The target is a HIT domain-containing protein from Leptospira.

Target sequence: MSDCTICNFHQSCDFSEILVRFGEFSVRHSEEEKKLKGYLYIEPRPHWTSYLDWSQESFLDFGKALEFATNWIYKNHSPVKIYTVTVSEMVPHMHFHLIPRYSDDLKGIDYIKLALQGKLSEDHSIRDL

Starting nanobody, numbered sequentially along the chain: QWQLVESGGGLVQAGGSLRLSCTASGFTSIPDYMGWYRQTAGNEREWVAWIFDDGKAYYADSVKGRFTISRDNAKNTVYLQMNSLKPEDTAVYYCAAVQFRPGEIRFPIYWGQGTPVTVSS

Co-folded model of the target and the binder:
């Protein structure tokens, strides 16, 4: 628990960072170091590392969080597409990346890789809307 | 200089109703999102409701069906109609607003001063 950055965030977060909470799921902004407008996380507050930790109600709550988060991104940033990505290997606490796409000059998987690494170029990541 | 000013808080018996208001001023345009959070002593502030400038509303599970958020864009005012109040609803209620700013990656929440609501059993 103390070694998990996501657990620590939710234990001590400035609540201005939390846009909504449905059940155990919070929607929040990514770190500024990602340098991508509209990049959000959906994260459970408990240290869940597998879908086996989820209840049926938690899956329904995730749906509510996802619907809010996608509307937030489209309303504010008008991306071409939103990718939803979860790997949760280096930080086992499950977390879902909502990665808005603003350009069409990269293959989707290459865009995602660069977005996850905070390595999208300014032409792809900081689009004036 | 922007401002969010809440009103309508007070003391009410369980089962009763209150209507909170929040007026936004000093923003260059209507805030894109207006909403409400609440905070009890010794606890973190929790989200209650959002309403977008197009009228789409979202509610926390604990208040859904009992609370209704609405906005009057001409008056830059958001309302929270709170019905079937429970002692658990006792909190300081904070108006919240978000406004899109070109060139920013993140949009901070702007806060009001808070209006206390007490629901007696």

Every structure and outcome here comes from computational prediction, not from an assay.

## Variant 1: Y58F+P108K

Q: The binder's Y58, in CDR2, hydrogen-bonds to target E67 and N71 and rests against F68, while P108 in CDR3 makes no lasting contact. Were the binder to carry Y58F+P108K, how would it fare against the starting design?

A: Likely better, and it becomes the current lead. F58 lies against target E67, F68 and N71, suggesting that the hydroxyl is dispensable. K108 makes no lasting contact either, but binder F100 and F107 gain contacts with target W72 and L19, respectively, so CDR3 may have resettled. Either mutation could be responsible.

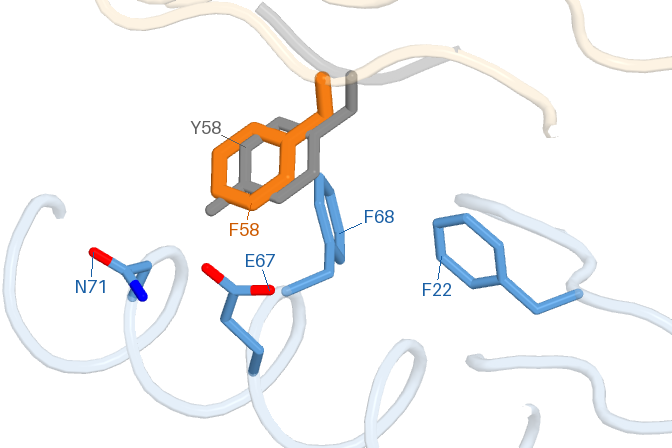
Y58F, with the old side chain gray, the new one orange, and target F22, E67, F68 and N71 blue. Throughout, dashed lines are the polar contacts of just the one model drawn; only those that persist from model to model count as bonds in the text.

## Variant 2: G103R+F107Y

Q: In CDR3, G103 has no stable partner, and F107 nestles against target L19, H29 and W72. Any binding benefit from G103R+F107Y?

A: None; the pair is predicted to be a severe liability. Y107 hydrogen-bonds to target H77 but leaves L19, R103 finds no partner, and binder R106 loses its bond to the backbone of target S30. Replacing a flexible glycine may distort the loop, or the added hydroxyl may fit poorly.

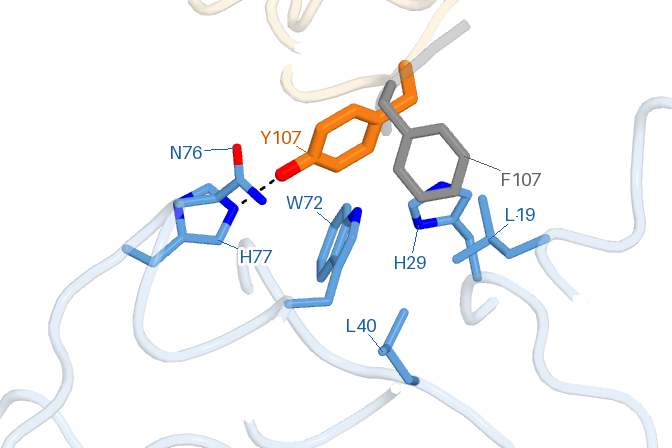
F107Y beside target L19, H29, W72 and H77.

## Variant 3: W50F+R106H

Q: W50 in CDR2 hydrogen-bonds to the backbone of target L19 and touches F68. R106 in CDR3 forms a salt bridge with target E17 and contacts H29, S30 and E32. Weaker or stronger: the binder with W50F+R106H?

A: Weaker, by prediction. F50 touches target L19, F68 and W72 but cannot donate tryptophan's hydrogen bond. H106 bonds to target H29 and the backbones of S30 and E32, but gives up the salt bridge. Either loss may outweigh the new contacts.

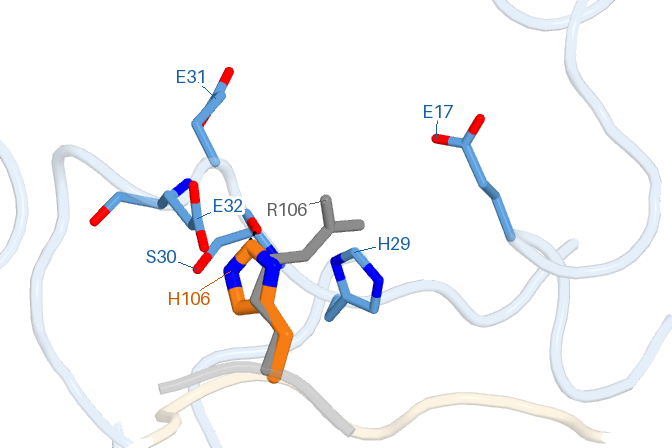
R106H beside target E17, H29, S30, E31 and E32.

## Variant 4: F52D

Q: The ring of F52 in CDR2 sits against target F68, N71, W72 and K75. Does F52D damage binding?

A: It doesn't; predicted binding improves, and this becomes the current lead. D52 touches only target K75, while binder I105 gains a backbone hydrogen bond to target H29. An acid may suit the neighboring lysine, but no salt bridge appears, and the contacts do not really explain the gain.

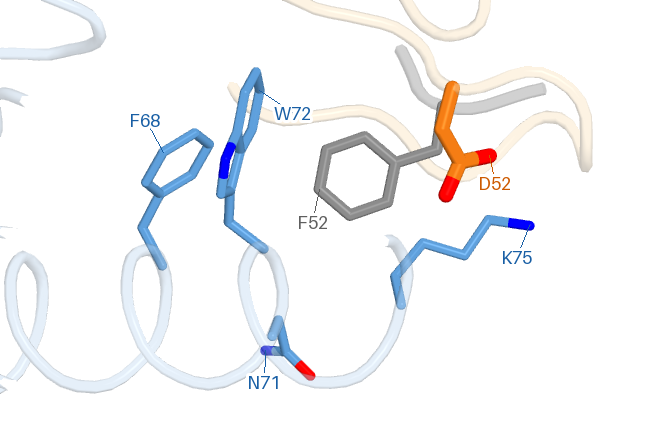
F52D beside target F68, N71, W72 and K75.

## Variant 5: I30P+Y33V+D52F

Q: In CDR1, I30 has no lasting contact, and Y33 leans on target W72 and hydrogen-bonds to N76. Binder D52 touches target K75. Does I30P+Y33V+D52F give the target a stronger partner than the current lead?

A: Yes, a stronger predicted partner, and all three mutations carry forward. V33 keeps the contact with target W72, P30 stays uninvolved, and the restored F52 regains its former neighbors. Binder K56 also forms a salt bridge with target E67. The smaller valine may help the ring at 52 fit, which would reconcile this result with variant 4, though no mutation is isolated.

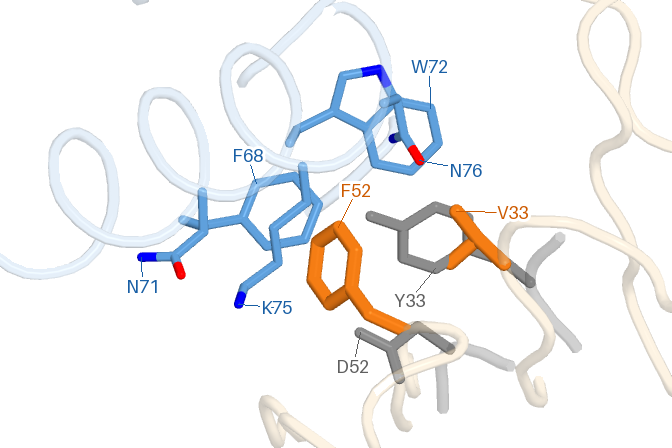
D52F and Y33V beside target F68, N71, W72, K75 and N76.

## Variant 6: E104S+F107D

Q: In CDR3, E104 only grazes target K37, while F107 meets target L19, H29 and W72. True or false: E104S+F107D strengthens binding?

A: False; computed binding is essentially unchanged, so the current lead stays. The backbone of S104 bonds to target K37. D107 leaves target L19 but hydrogen-bonds to H29, W72 and H77, which may compensate for the missing ring.

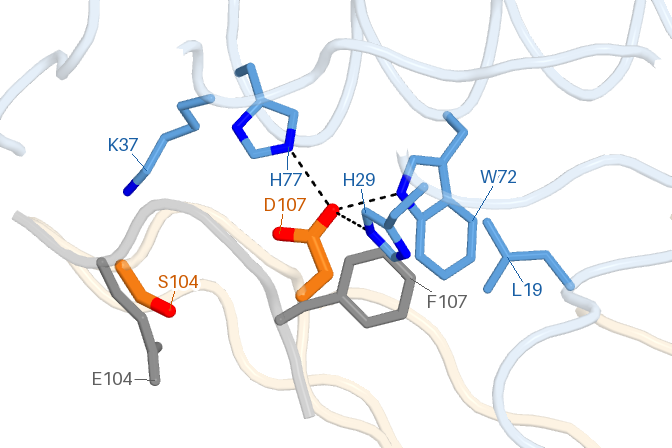
F107D and E104S beside target L19, H29, K37, W72 and H77.

## Variant 7: F52Y+I105L

Q: Binder F52 touches target F68, N71, W72 and K75, and I105 in CDR3 lies against target E32, K35 and I126. How would a binder carrying F52Y+I105L fare relative to the current lead?

A: Likely worse. Y52 bonds to the backbone of target W72 but loses F68 and N71. L105 gains a backbone bond to target H29 but loses E32. Binder K56 also loses its salt bridge, so even conservative mutations may shift their neighbors unfavorably.

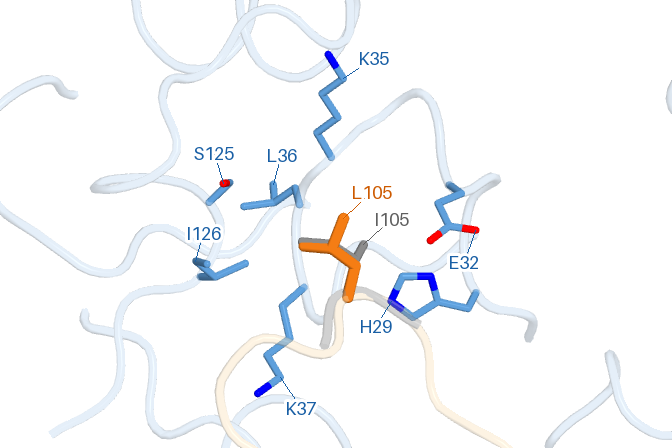
I105L beside target H29, E32, K35 and I126.

## Variant 8: D32R

Q: D32 in CDR1 just brushes target N76. Any binding benefit from D32R?

A: No benefit and no harm are predicted, and the mutation is not kept. R32 reaches the backbone of target K75 with a hydrogen bond. The tolerated charge reversal suggests a peripheral position, where such a bond offers little over one to water.

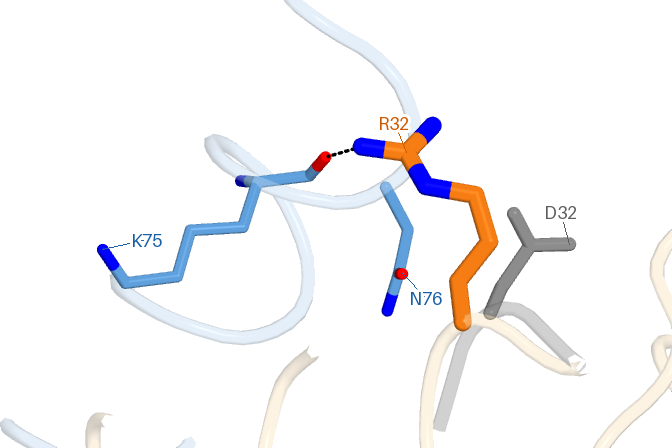
D32R beside target K75 and N76.

## Variant 9: E104K

Q: Binder E104 makes only glancing contact with target K37. Weaker or stronger: the binder with E104K?

A: Neither, as modelled, and the current lead stands. K104 bonds to target K37 through its own backbone, as serine does in variant 6. That bond needs no particular side chain, which may be why charge matters little here.

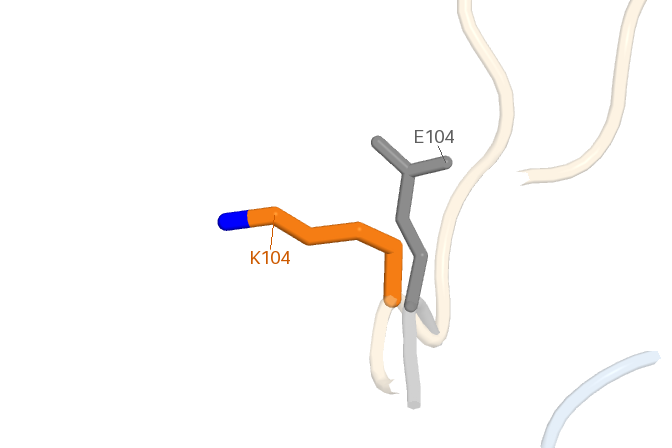
E104K, with no target residue close enough to be drawn.

## Variant 10: D54Y+E104N+I105N

Q: D54 in CDR2 forms a salt bridge with target K75. In CDR3, E104 skims target K37 and I105 rests against target E32, K35 and I126. Does D54Y+E104N+I105N damage binding?

A: It does; predicted binding suffers greatly. Y54 trades the salt bridge for a hydrogen bond to target N71, although binder D53 takes over the pairing with K75. N104 hardly engages, and N105 bonds to target H29 and K35 but leaves E32 and I126. Losing the hydrophobic isoleucine is a plausible cause, though the three effects cannot be separated.

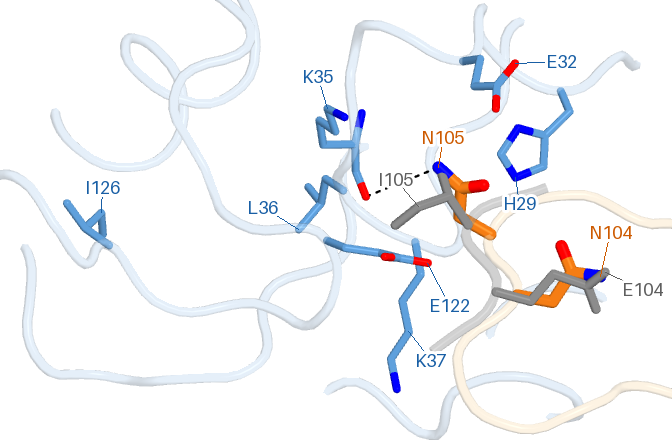
I105N and E104N beside target H29, E32, K35, K37, E122 and I126.

## Variant 11: Y59M+R101E

Q: Y59 in CDR2 scarcely reaches target F22, and R101 in CDR3 uses its backbone to hydrogen-bond to target K37. Does Y59M+R101E give the target a stronger partner?

A: No, an equivalent one by prediction, and neither mutation is kept. M59 and E101 reproduce the old contacts, suggesting that neither side chain contributes much.

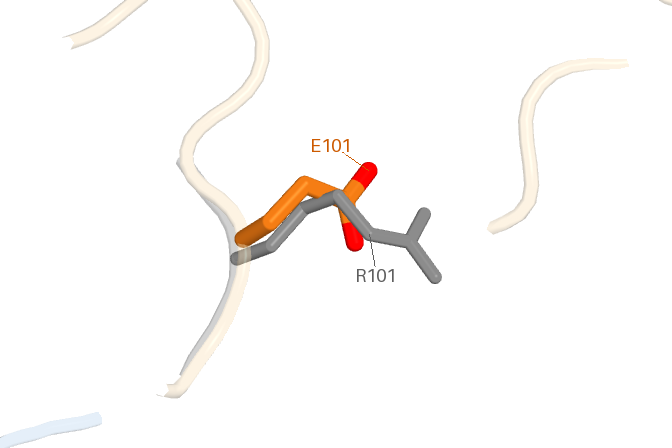
R101E, with no target residue near enough to show.

## Variant 12: F107W

Q: Binder F107 sits among target L19, H29 and W72. True or false: F107W strengthens binding?

A: False; expected binding is about the same, and phenylalanine stays. W107 keeps those neighbors and extends to target R28 and L40. The site seems to have room for a larger ring without rewarding it.

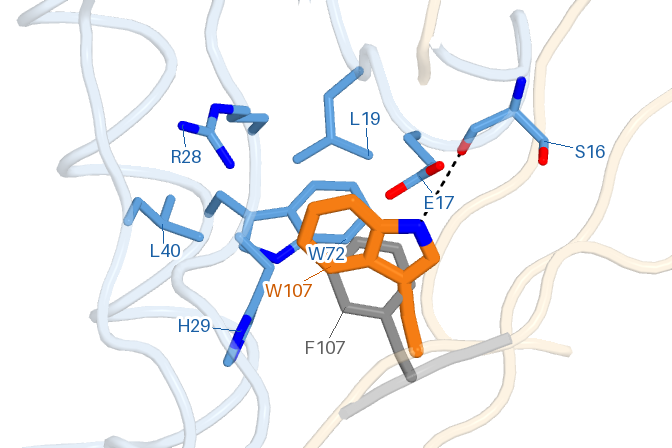
F107W beside target L19, R28, H29, L40 and W72.

## Variant 13: K56L

Q: K56 in CDR2 forms a salt bridge with target E67 and lies alongside K75. Were the binder to carry K56L, how would it fare?

A: Likely on par with the current lead, which stays. L56 touches target N71 and K75. Either the salt bridge is worth little, as is common for exposed ones, or leucine's packing makes up for it.

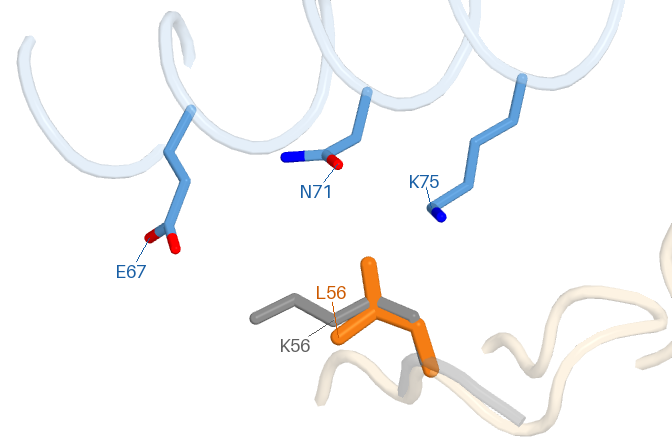
K56L beside target E67, N71 and K75.

## Variant 14: W50F+F100T

Q: Binder W50 touches target L19 and F68 and bonds to the L19 backbone. F100 in CDR3 covers target W72, N76 and H77. Any binding benefit from W50F+F100T?

A: None; it is a predicted liability. F50 meets target V20 and F68 without the hydrogen bond, and T100 retains only target H77. Both variants containing W50F fare worse, which hints that tryptophan matters, but the lost ring at 100 could also be responsible here.

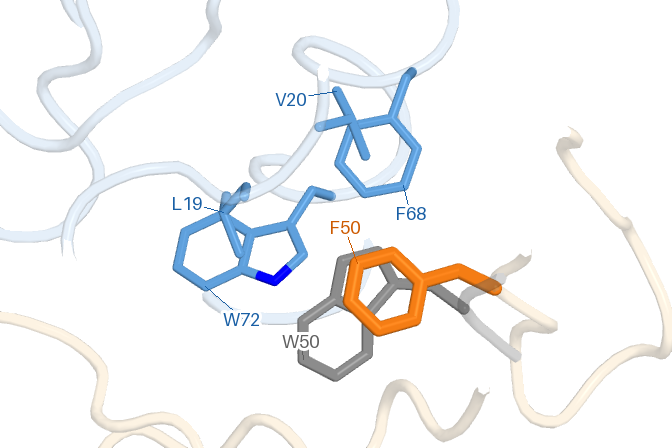
W50F beside target L19, V20, F68 and W72.

## Variant 15: D54I+F100N+F107A

Q: Binder D54 pairs with target K75, and the CDR3 rings F100 and F107 together contact target L19, H29, W72, N76 and H77. Weaker or stronger: the binder with D54I+F100N+F107A?

A: Weaker, according to the prediction. I54 has no stable contact, N100 only skims the surface, and A107 touches just target N76. Binder positions 33, 100 and 107 all lose target W72, and uncovering that ring may account for part of the decline.

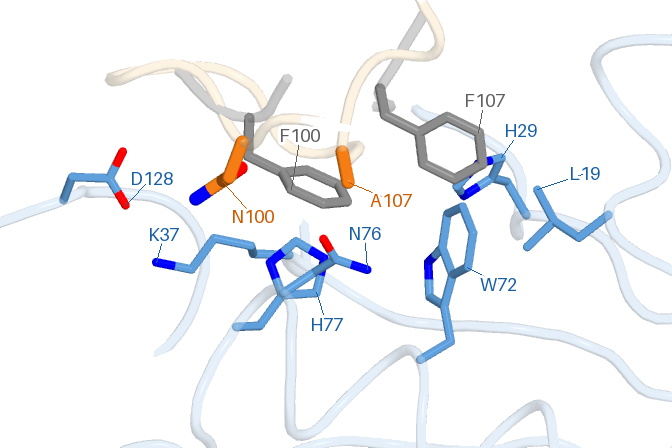
F107A and F100N beside target L19, H29, W72, N76 and H77.

## The best design and what the target favors

Variant 5 ranks best overall, with far better predicted binding than the start, from which it differs by I30P+Y33V+Y58F+P108K. Its interface is modelled with confidence.

Final sequence: QWQLVESGGGLVQAGGSLRLSCTASGFTSPPDVMGWYRQTAGNEREWVAWIFDDGKAFYADSVKGRFTISRDNAKNTVYLQMNSLKPEDTAVYYCAAVQFRPGEIRFKIYWGQGTPVTVSS

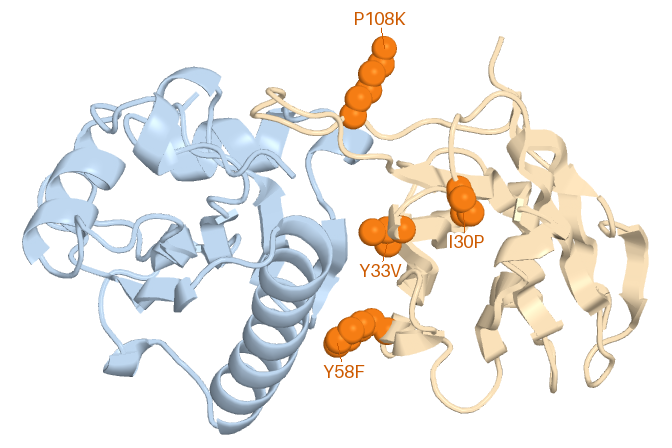
The final complex, with the target pale blue, the binder pale orange, and side chains that differ from the start as orange spheres.

The predictions favor nonpolar cover for the target helix bearing F68 and W72, supplied by binder V33, W50, F52, F58, V98 and F100. Position 52 may depend on context, since aspartate does better before the CDR1 mutations. Along the target's F15 to F22 stretch, binder Y37 and W50 provide hydrogen bonds to the backbone, R106 pairs with target E17, and framework R45, W47 and W111 add packing, though no framework position is varied.

The predictions also favor keeping tryptophan at binder position 50, an aromatic ring at 100, glycine at 103, isoleucine at 105 and arginine at 106, although each inference rests on combined mutations. Position 107 accepts phenylalanine, tryptophan or a hydrogen-bonding aspartate, whereas tyrosine and alanine appear only in poorer variants. Changing the charge at 32, 56, 101 or 104 brings no predicted gain. Above all, the predictions discourage combinations that strip hydrophobic side chains from 100 or 105, or that risk reshaping CDR3 at its glycine.